# Mutating a minibinder against a STAS/SEC14 domain-containing protein

Target, a STAS/SEC14 domain-containing protein from Bacteroidota: MRNFFNKTIKISEEKYYLKVVSEGDRSDFGVVLRNAEKIHNAIQSSKKELILLDYTKTIFKMPHNEAFNLLKVFELKLTDFRKVKMAIIINARTEEIGSFWASICQKRGFDFKIFQDTEEAESWLLAKD

Starting binder, 63 residues: MTISELLKIFKKYDEDLLKKFFKDEEEIDEWFSFFEKEYKNYSLEEVKKFYERDLKFYKKTLE

Computed backbone of the complex, before any changes:
């Protein structure tokens, strides 16, 4: 397990969704991209269509242009993210960049939403369309 | 030469490649606006290196 000093994520398959838990700061695009690839692989292997990202213990310090580049990777390479509904739980210190990224993803048709409350996020994620 | 002028040159010369990465002109302009905002206080040489890095990233992503 490589999650203690390398700012890794833990992915677990819950009954209704994939749960992703992350700790530590995220300012390195390569780390963020590698974690996105790991989640993408989990989507493919589990066939889950719902993802709960618990990033309450993570602070993203990514520049806006790199956040935009990440969106383009989702569009061009990590295409199974279009098949999922994803709730992202963040802390207040990540609110600006998280809101920015969620907004540009939503503009491109991804079903992603940010929350600062775990119960609200889970309620939204499990709600019927 | 300003950074804005340099980026306009990049946009013009790489137009065909940028159209492979981005949906339309609006998206290209959006990308350049975020890029310029992040690097507006850097030297022209540094901006060129960052742009080339990002362009290389997009080329690799399309492979």
């Amino acid at each position: 397990m490589r999650n203690f000093f390398n700012k890794t994520i833990k992915i677990s398959e819950e009954k209704y969704y994939l749960k992703v838990v992350s700790e530590g700061d995220r300012s390195d695009f390569g780390v963020v991209l590698r974690n996105a690839e790991k989640i993408h692989n989990a989507i493919q292997s589990s066939k889950k269509e719902l993802i709960l990202l618990d990033y309450t213990k993570t602070i993203f310090k990514m520049p806006h242009n790199e956040a935009f580049n990440l969106l383009k990777v989702f569009e061009l390479k990590l295409t199974d993210f279009r098949k999922v509904k994803m709730a992202i739980i963040i802390n207040a210190r990540t609110e600006e960049i998280g809101s920015f990224w969620a907004s540009i993803c939503q503009k491109r048709g991804f079903d992603f939403k940010i929350f600062q409350d775990t119960e609200e996020a889970e309620s939204w994620l499990l709600a019927k369309d | 030469m300003t950074i804005s002028e340099l980026l306009k040159i990049f946009k013009k010369y790489d137009e065909d490649l940028l159209k492979k990465f981005f949906k339309d002109e609006e998206e290209i302009d959006e990308w350049f606006s975020f890029f310029e905002k992040e690097y507006k206080n850097y030297s022209l040489e540094e901006v060129k290196k960052f742009y080339e890095r990002d362009l290389k990233f997009y080329k690799k992503t399309l492979e």

The site is mostly helical. On the target, the nonpolar F29, F68, V73, L76 and F100 lie among the polar H64, N65 and N69 and charged residues such as E66, K72 and R108. The binder meets them mainly with helices 2 and 3, joined by the end of helix 1 and the following loop.

All structures and binding effects here are computed, not measured. Each variant makes one binder mutation in the baseline, the best design so far.

1. E27V replaces a helix 2 glutamate that lies against target F68 and K72 and forms salt bridges with K72 and R108, close to the like-charged E75. Our screen predicts weaker binding, so the baseline stays. The variant cannot be placed reliably on the target, but losing the salt bridges probably costs more than relieving any repulsion gains.

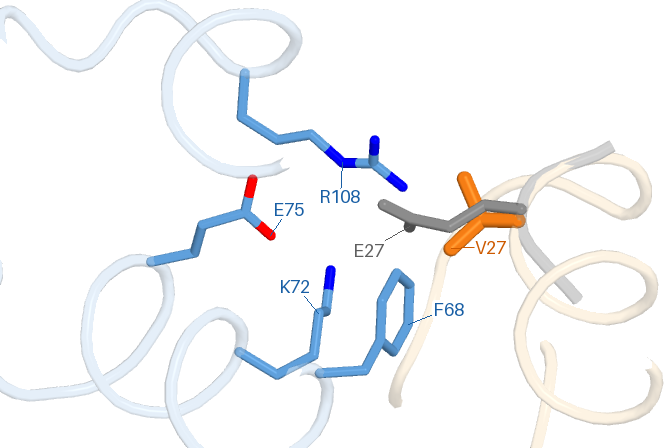
E27V, with the old side chain in gray, the new one in orange and target F68, K72, E75 and R108 in blue. The close-ups each come from a single predicted structure, whose polar contacts are dashed; only those that persist from model to model count as bonds in the text.

2. R53Q removes the charge from a helix 3 residue that only grazes target N65 and E66. In predicted binding it matches the baseline, and it is not kept. The glutamine finds no lasting partner, and the arginine apparently contributes little in this design.

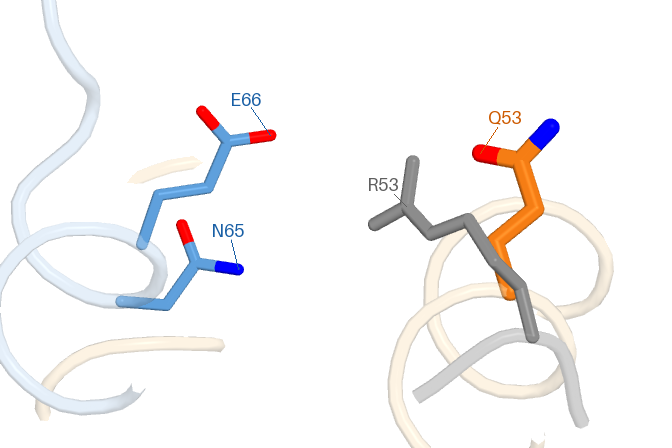
R53Q beside target N65 and E66.

3. E30I changes a helix 2 glutamate that rests on target F68 and pairs with R108. Versus the baseline, it is expected to bind worse and is dropped. The modelled complex is too uncertain to show new contacts, though the likely cost is the salt bridge, which isoleucine cannot form.

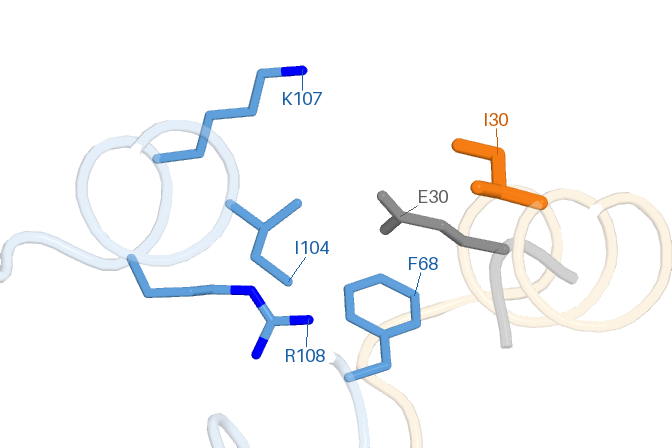
E30I with target F68, I104, K107 and R108.

4. D54N swaps an acid for an amide on helix 3, where the aspartate hydrogen bonds to target N69. Computed affinity shows no real departure from the baseline, so D54 stays. Asparagine also bonds to N69, suggesting that this contact needs polarity more than charge.

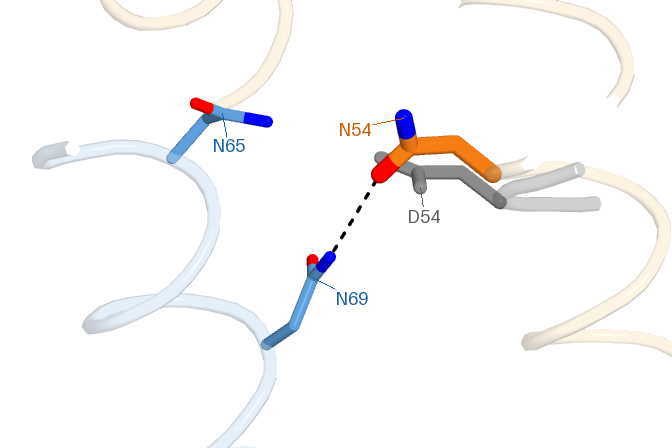
D54N near target N65 and N69.

5. F34I replaces a helix 2 aromatic ring that sits against target N65, F68 and F100. The screen predicts much stronger binding, and this variant becomes the baseline. Isoleucine keeps those partners and adds target H64, while binder L62 reaches target K77. The smaller, branched side chain may fit this patch better, letting the binder settle more closely.

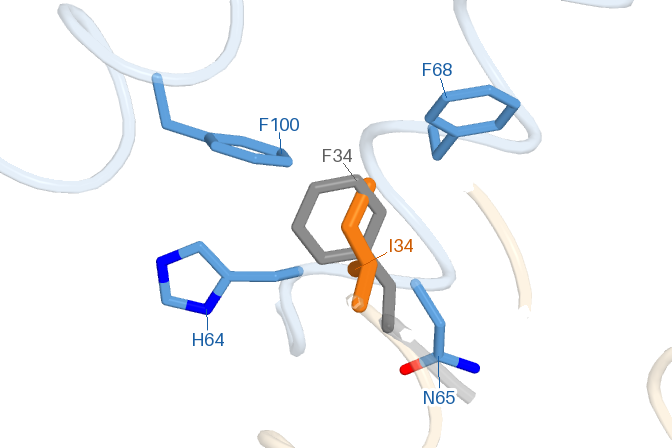
F34I among target H64, N65, F68 and F100.

6. R53K exchanges one positive side chain for another on helix 3, where the arginine now forms a salt bridge with target E66. The variant outperforms the baseline in predicted binding and is carried forward with F34I. Lysine makes the same bridge, so the contacts alone do not explain the gain.

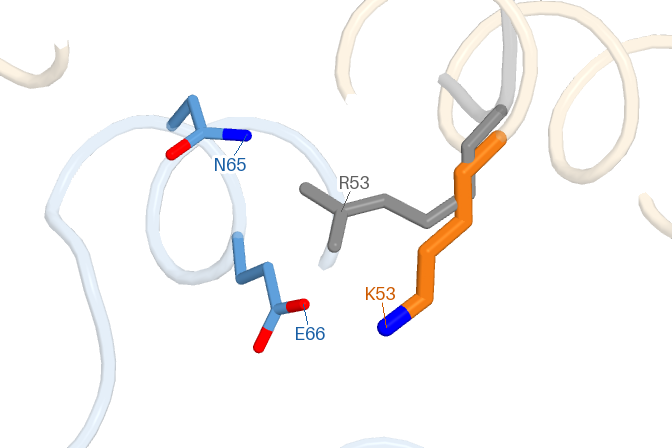
R53K beside target N65 and E66.

7. L55V shortens a helix 3 leucine that has no persistent contact with the target. Versus the baseline, it is expected to bind about equally well and is not adopted. Valine also stays clear of the target. Binder W31 gains contact with target N65 and binder Y58 leaves target K72, with no apparent net effect.

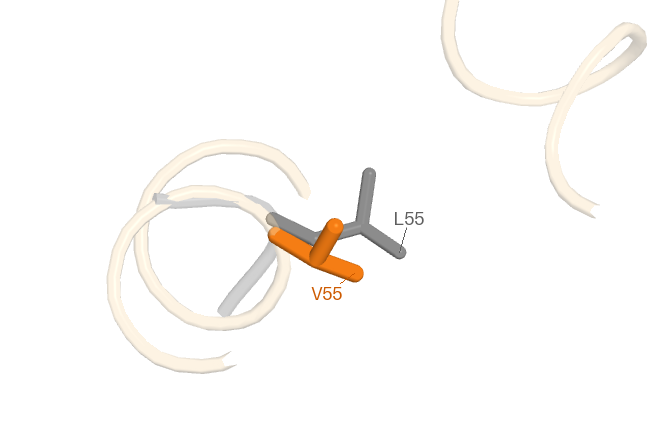
L55V, with no target residue near enough to draw.

8. E30V alters the helix 2 glutamate that touches target F68 and now bridges to both K107 and R108. Computed affinity declines from the baseline, so E30 remains. Valine only brushes F68 and cannot pair with either charge. Together with E30I, this suggests that a branched hydrocarbon is a poor substitute for an acid here.

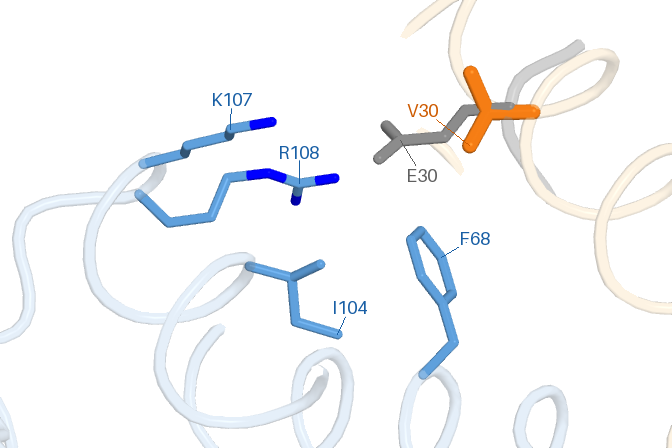
E30V with target F68, I104, K107 and R108.

9. D54Y puts a large ring in place of the helix 3 aspartate, which now hydrogen bonds to target N65 and N69 near the negative E66. The screen predicts weaker binding, and the mutation is set aside. Tyrosine lies against these residues without the hydrogen bonds. Binder W31 and F35 gain backbone hydrogen bonds with target N65, but the bonds from binder W31 to target N69 and binder Y39 to target N65 disappear. Since asparagine was tolerated, bulk probably disrupts this polar network.

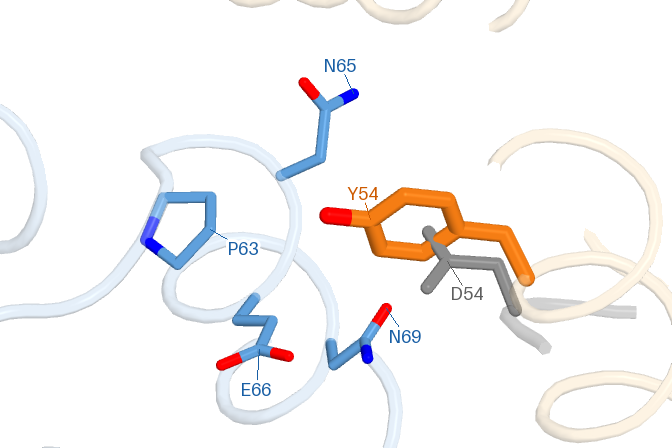
D54Y among target P63, N65, E66 and N69.

10. F22E places an acid in the loop after helix 1, where phenylalanine nestles against target F68 and K72. In predicted binding it falls far below the baseline and is rejected. Glutamate makes no stable contact, even with the positive K72 available. A possible charge pair seems unable to replace the ring's nonpolar packing.

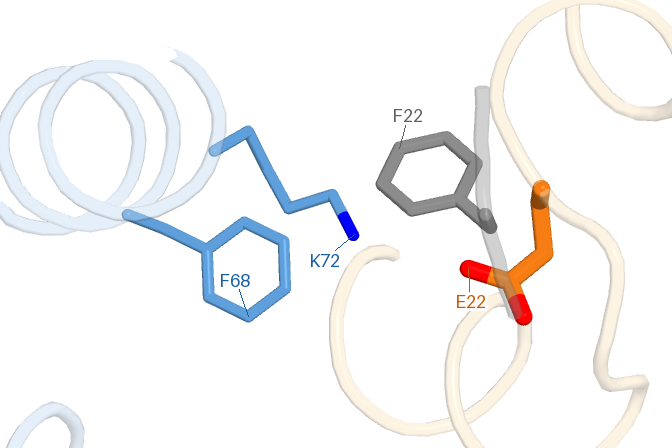
F22E near target F68 and K72.

11. F57V trims a helix 3 ring that contacts target F29, N69 and V73. Versus the baseline, it is predicted to bind better, and it joins F34I and R53K. Valine touches only target F29, but binder T61 now meets target V73, and binder W31 packs against target N65 and bonds to its backbone. Meanwhile, binder E30 loses target K107 and binder Y58 loses target N69. The smaller side chain may let its neighbors sit more favorably.

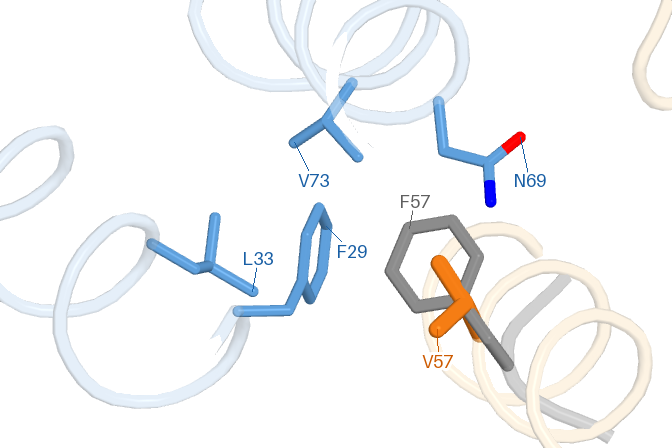
F57V with target F29, L33, N69 and V73.

12. T61I makes a helix 3 residue larger and more hydrophobic where it meets target V73, L76 and K77. Computed affinity drops from the baseline, so threonine stays. Isoleucine has the same partners. Binder E30 and Y58 regain the contacts just lost, while binder W31 loses its bond to the target N65 backbone. The added bulk may partly reverse the previous adjustment.

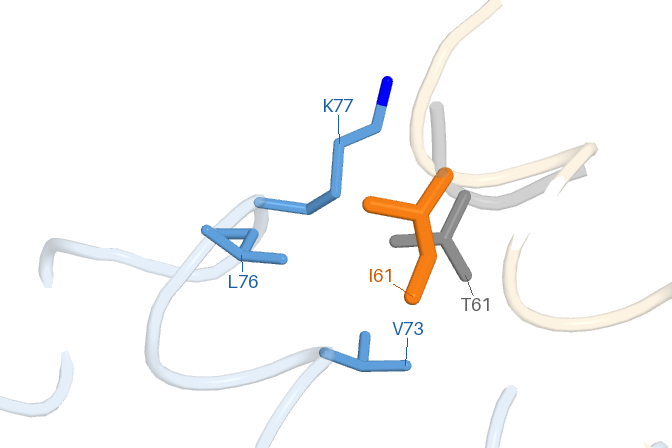
T61I against target V73, L76 and K77.

13. F22A removes the loop ring that lies on target F68 and K72. The screen predicts weaker binding, and F22 is retained. Alanine scarcely reaches K72, and binder W31 loses its bond to the target N65 backbone. Because alanine adds no charge, lost packing is the likely problem shared with F22E.

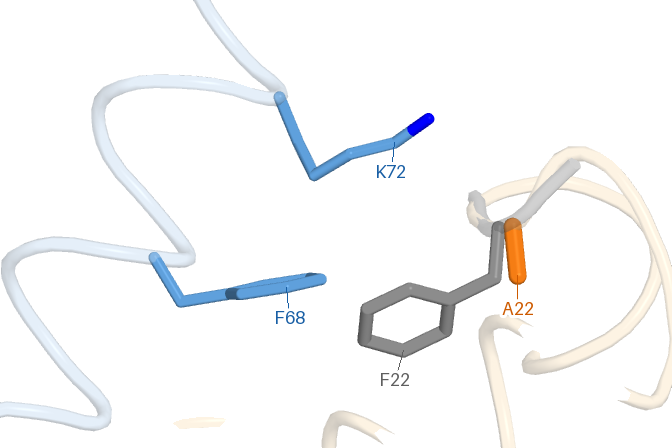
F22A near target F68 and K72.

14. F21T puts a small polar residue on helix 1, where phenylalanine touches target K72 and L76. It roughly matches the baseline in predicted binding and is not kept. The new residue makes a backbone hydrogen bond with K72. Binder Y58 gains contacts with target N69 and K72, perhaps offsetting the missing ring and losses at binder W31 and T61.

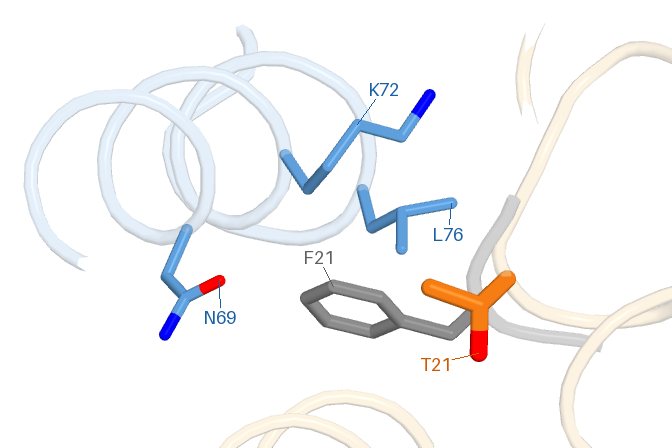
F21T with target N69, K72 and L76.

15. K60A removes a helix 3 lysine that only skims target K77. Versus the baseline, it is expected to bind about as well, so K60 stays. Alanine is similarly peripheral, and binder Y58 gains a hydrogen bond to target N69. Any repulsion between the two lysines is probably too weak to matter.

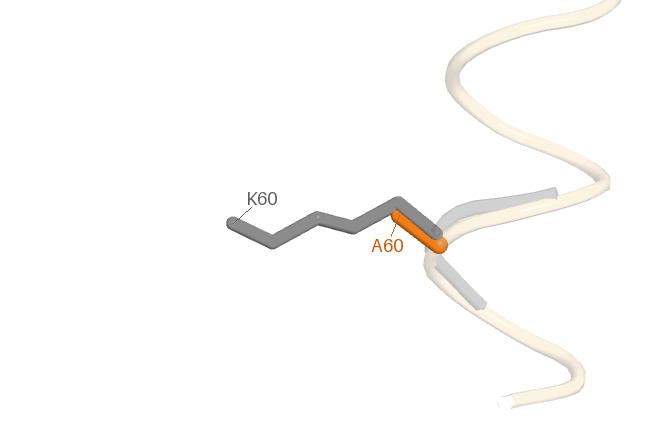
K60A, with no target residue close enough to be shown.

16. F21W enlarges the helix 1 ring that rests on target K72 and L76. Computed affinity is essentially unchanged, and the baseline stands. Tryptophan adds target N69 and V73, and binder Y58 also engages N69, but binder T61 loses target V73 and L76. The larger ring seems to redistribute packing without improving it.

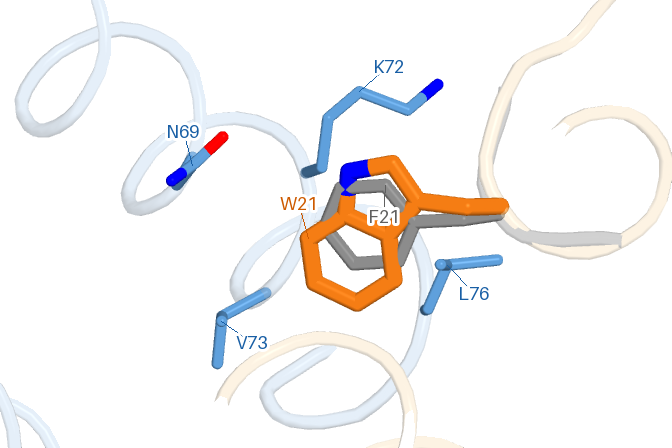
F21W among target N69, K72, V73 and L76.

17. E38Y replaces a helix 2 glutamate that touches target P63 and hydrogen bonds to both the backbone and side chain of H64. The screen predicts weaker binding, so E38 is kept. Tyrosine retains only the P63 contact, and binder Y39 loses its hold on target N65. The missing hydrogen bonds probably account for the decline.

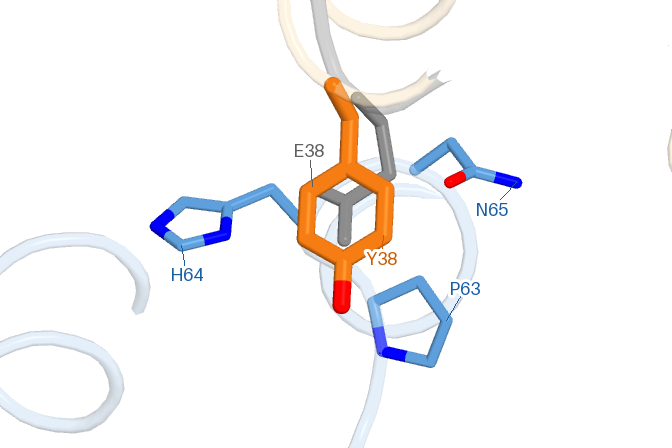
E38Y beside target P63, H64 and N65.

18. W31Q changes a helix 2 tryptophan that packs against target N65 and F68 and hydrogen bonds to N69 and the N65 backbone. Its predicted binding is about level with the baseline, which stays in place. Glutamine reproduces all these contacts, suggesting that reach and hydrogen bonding matter more here than the large ring.

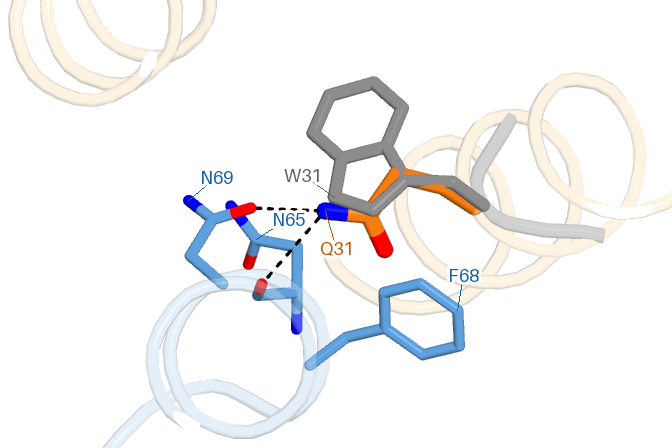
W31Q with target N65, F68 and N69.

The best design carries F34I, R53K and F57V. It is predicted to bind far better than the start, and its interface is modelled with confidence.

Final binder: MTISELLKIFKKYDEDLLKKFFKDEEEIDEWFSIFEKEYKNYSLEEVKKFYEKDLKVYKKTLE

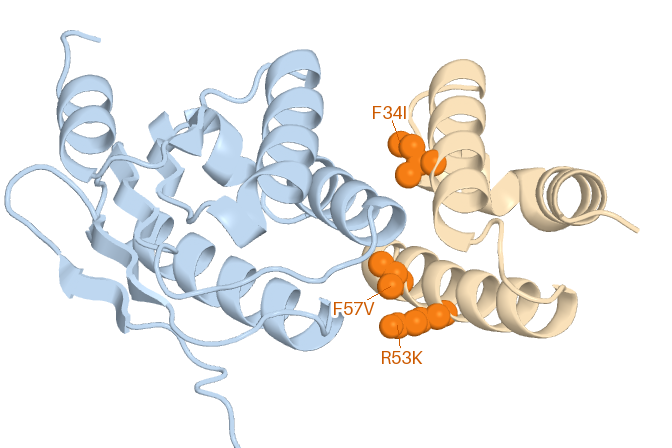
The final complex, with the target in pale blue, the binder in pale orange and the mutated side chains as orange spheres.

For this target, the predictions favor nonpolar packing of the appropriate size. Around target F68, that means phenylalanine at binder position 22 and the more compact isoleucine at 34. Along target F29, V73 and L76, valine is preferred to phenylalanine at binder position 57, and threonine to isoleucine at 61.

They also favor specific polar partners around this packing. Binder glutamates 27 and 30 face the positive patch of target K72 and R108, binder E38 bonds to target H64, and binder K53 pairs with target E66. Target N65 and N69 suit a small aspartate or asparagine at binder position 54 and a hydrogen-bonding tryptophan or glutamine at 31. Binder positions 21, 55 and 60 tolerate the changes tried. The predictions argue against removing the binder's ring at 22, trading its acids at 27, 30 or 38 for hydrophobic or aromatic residues, and adding bulk at 54 or 61.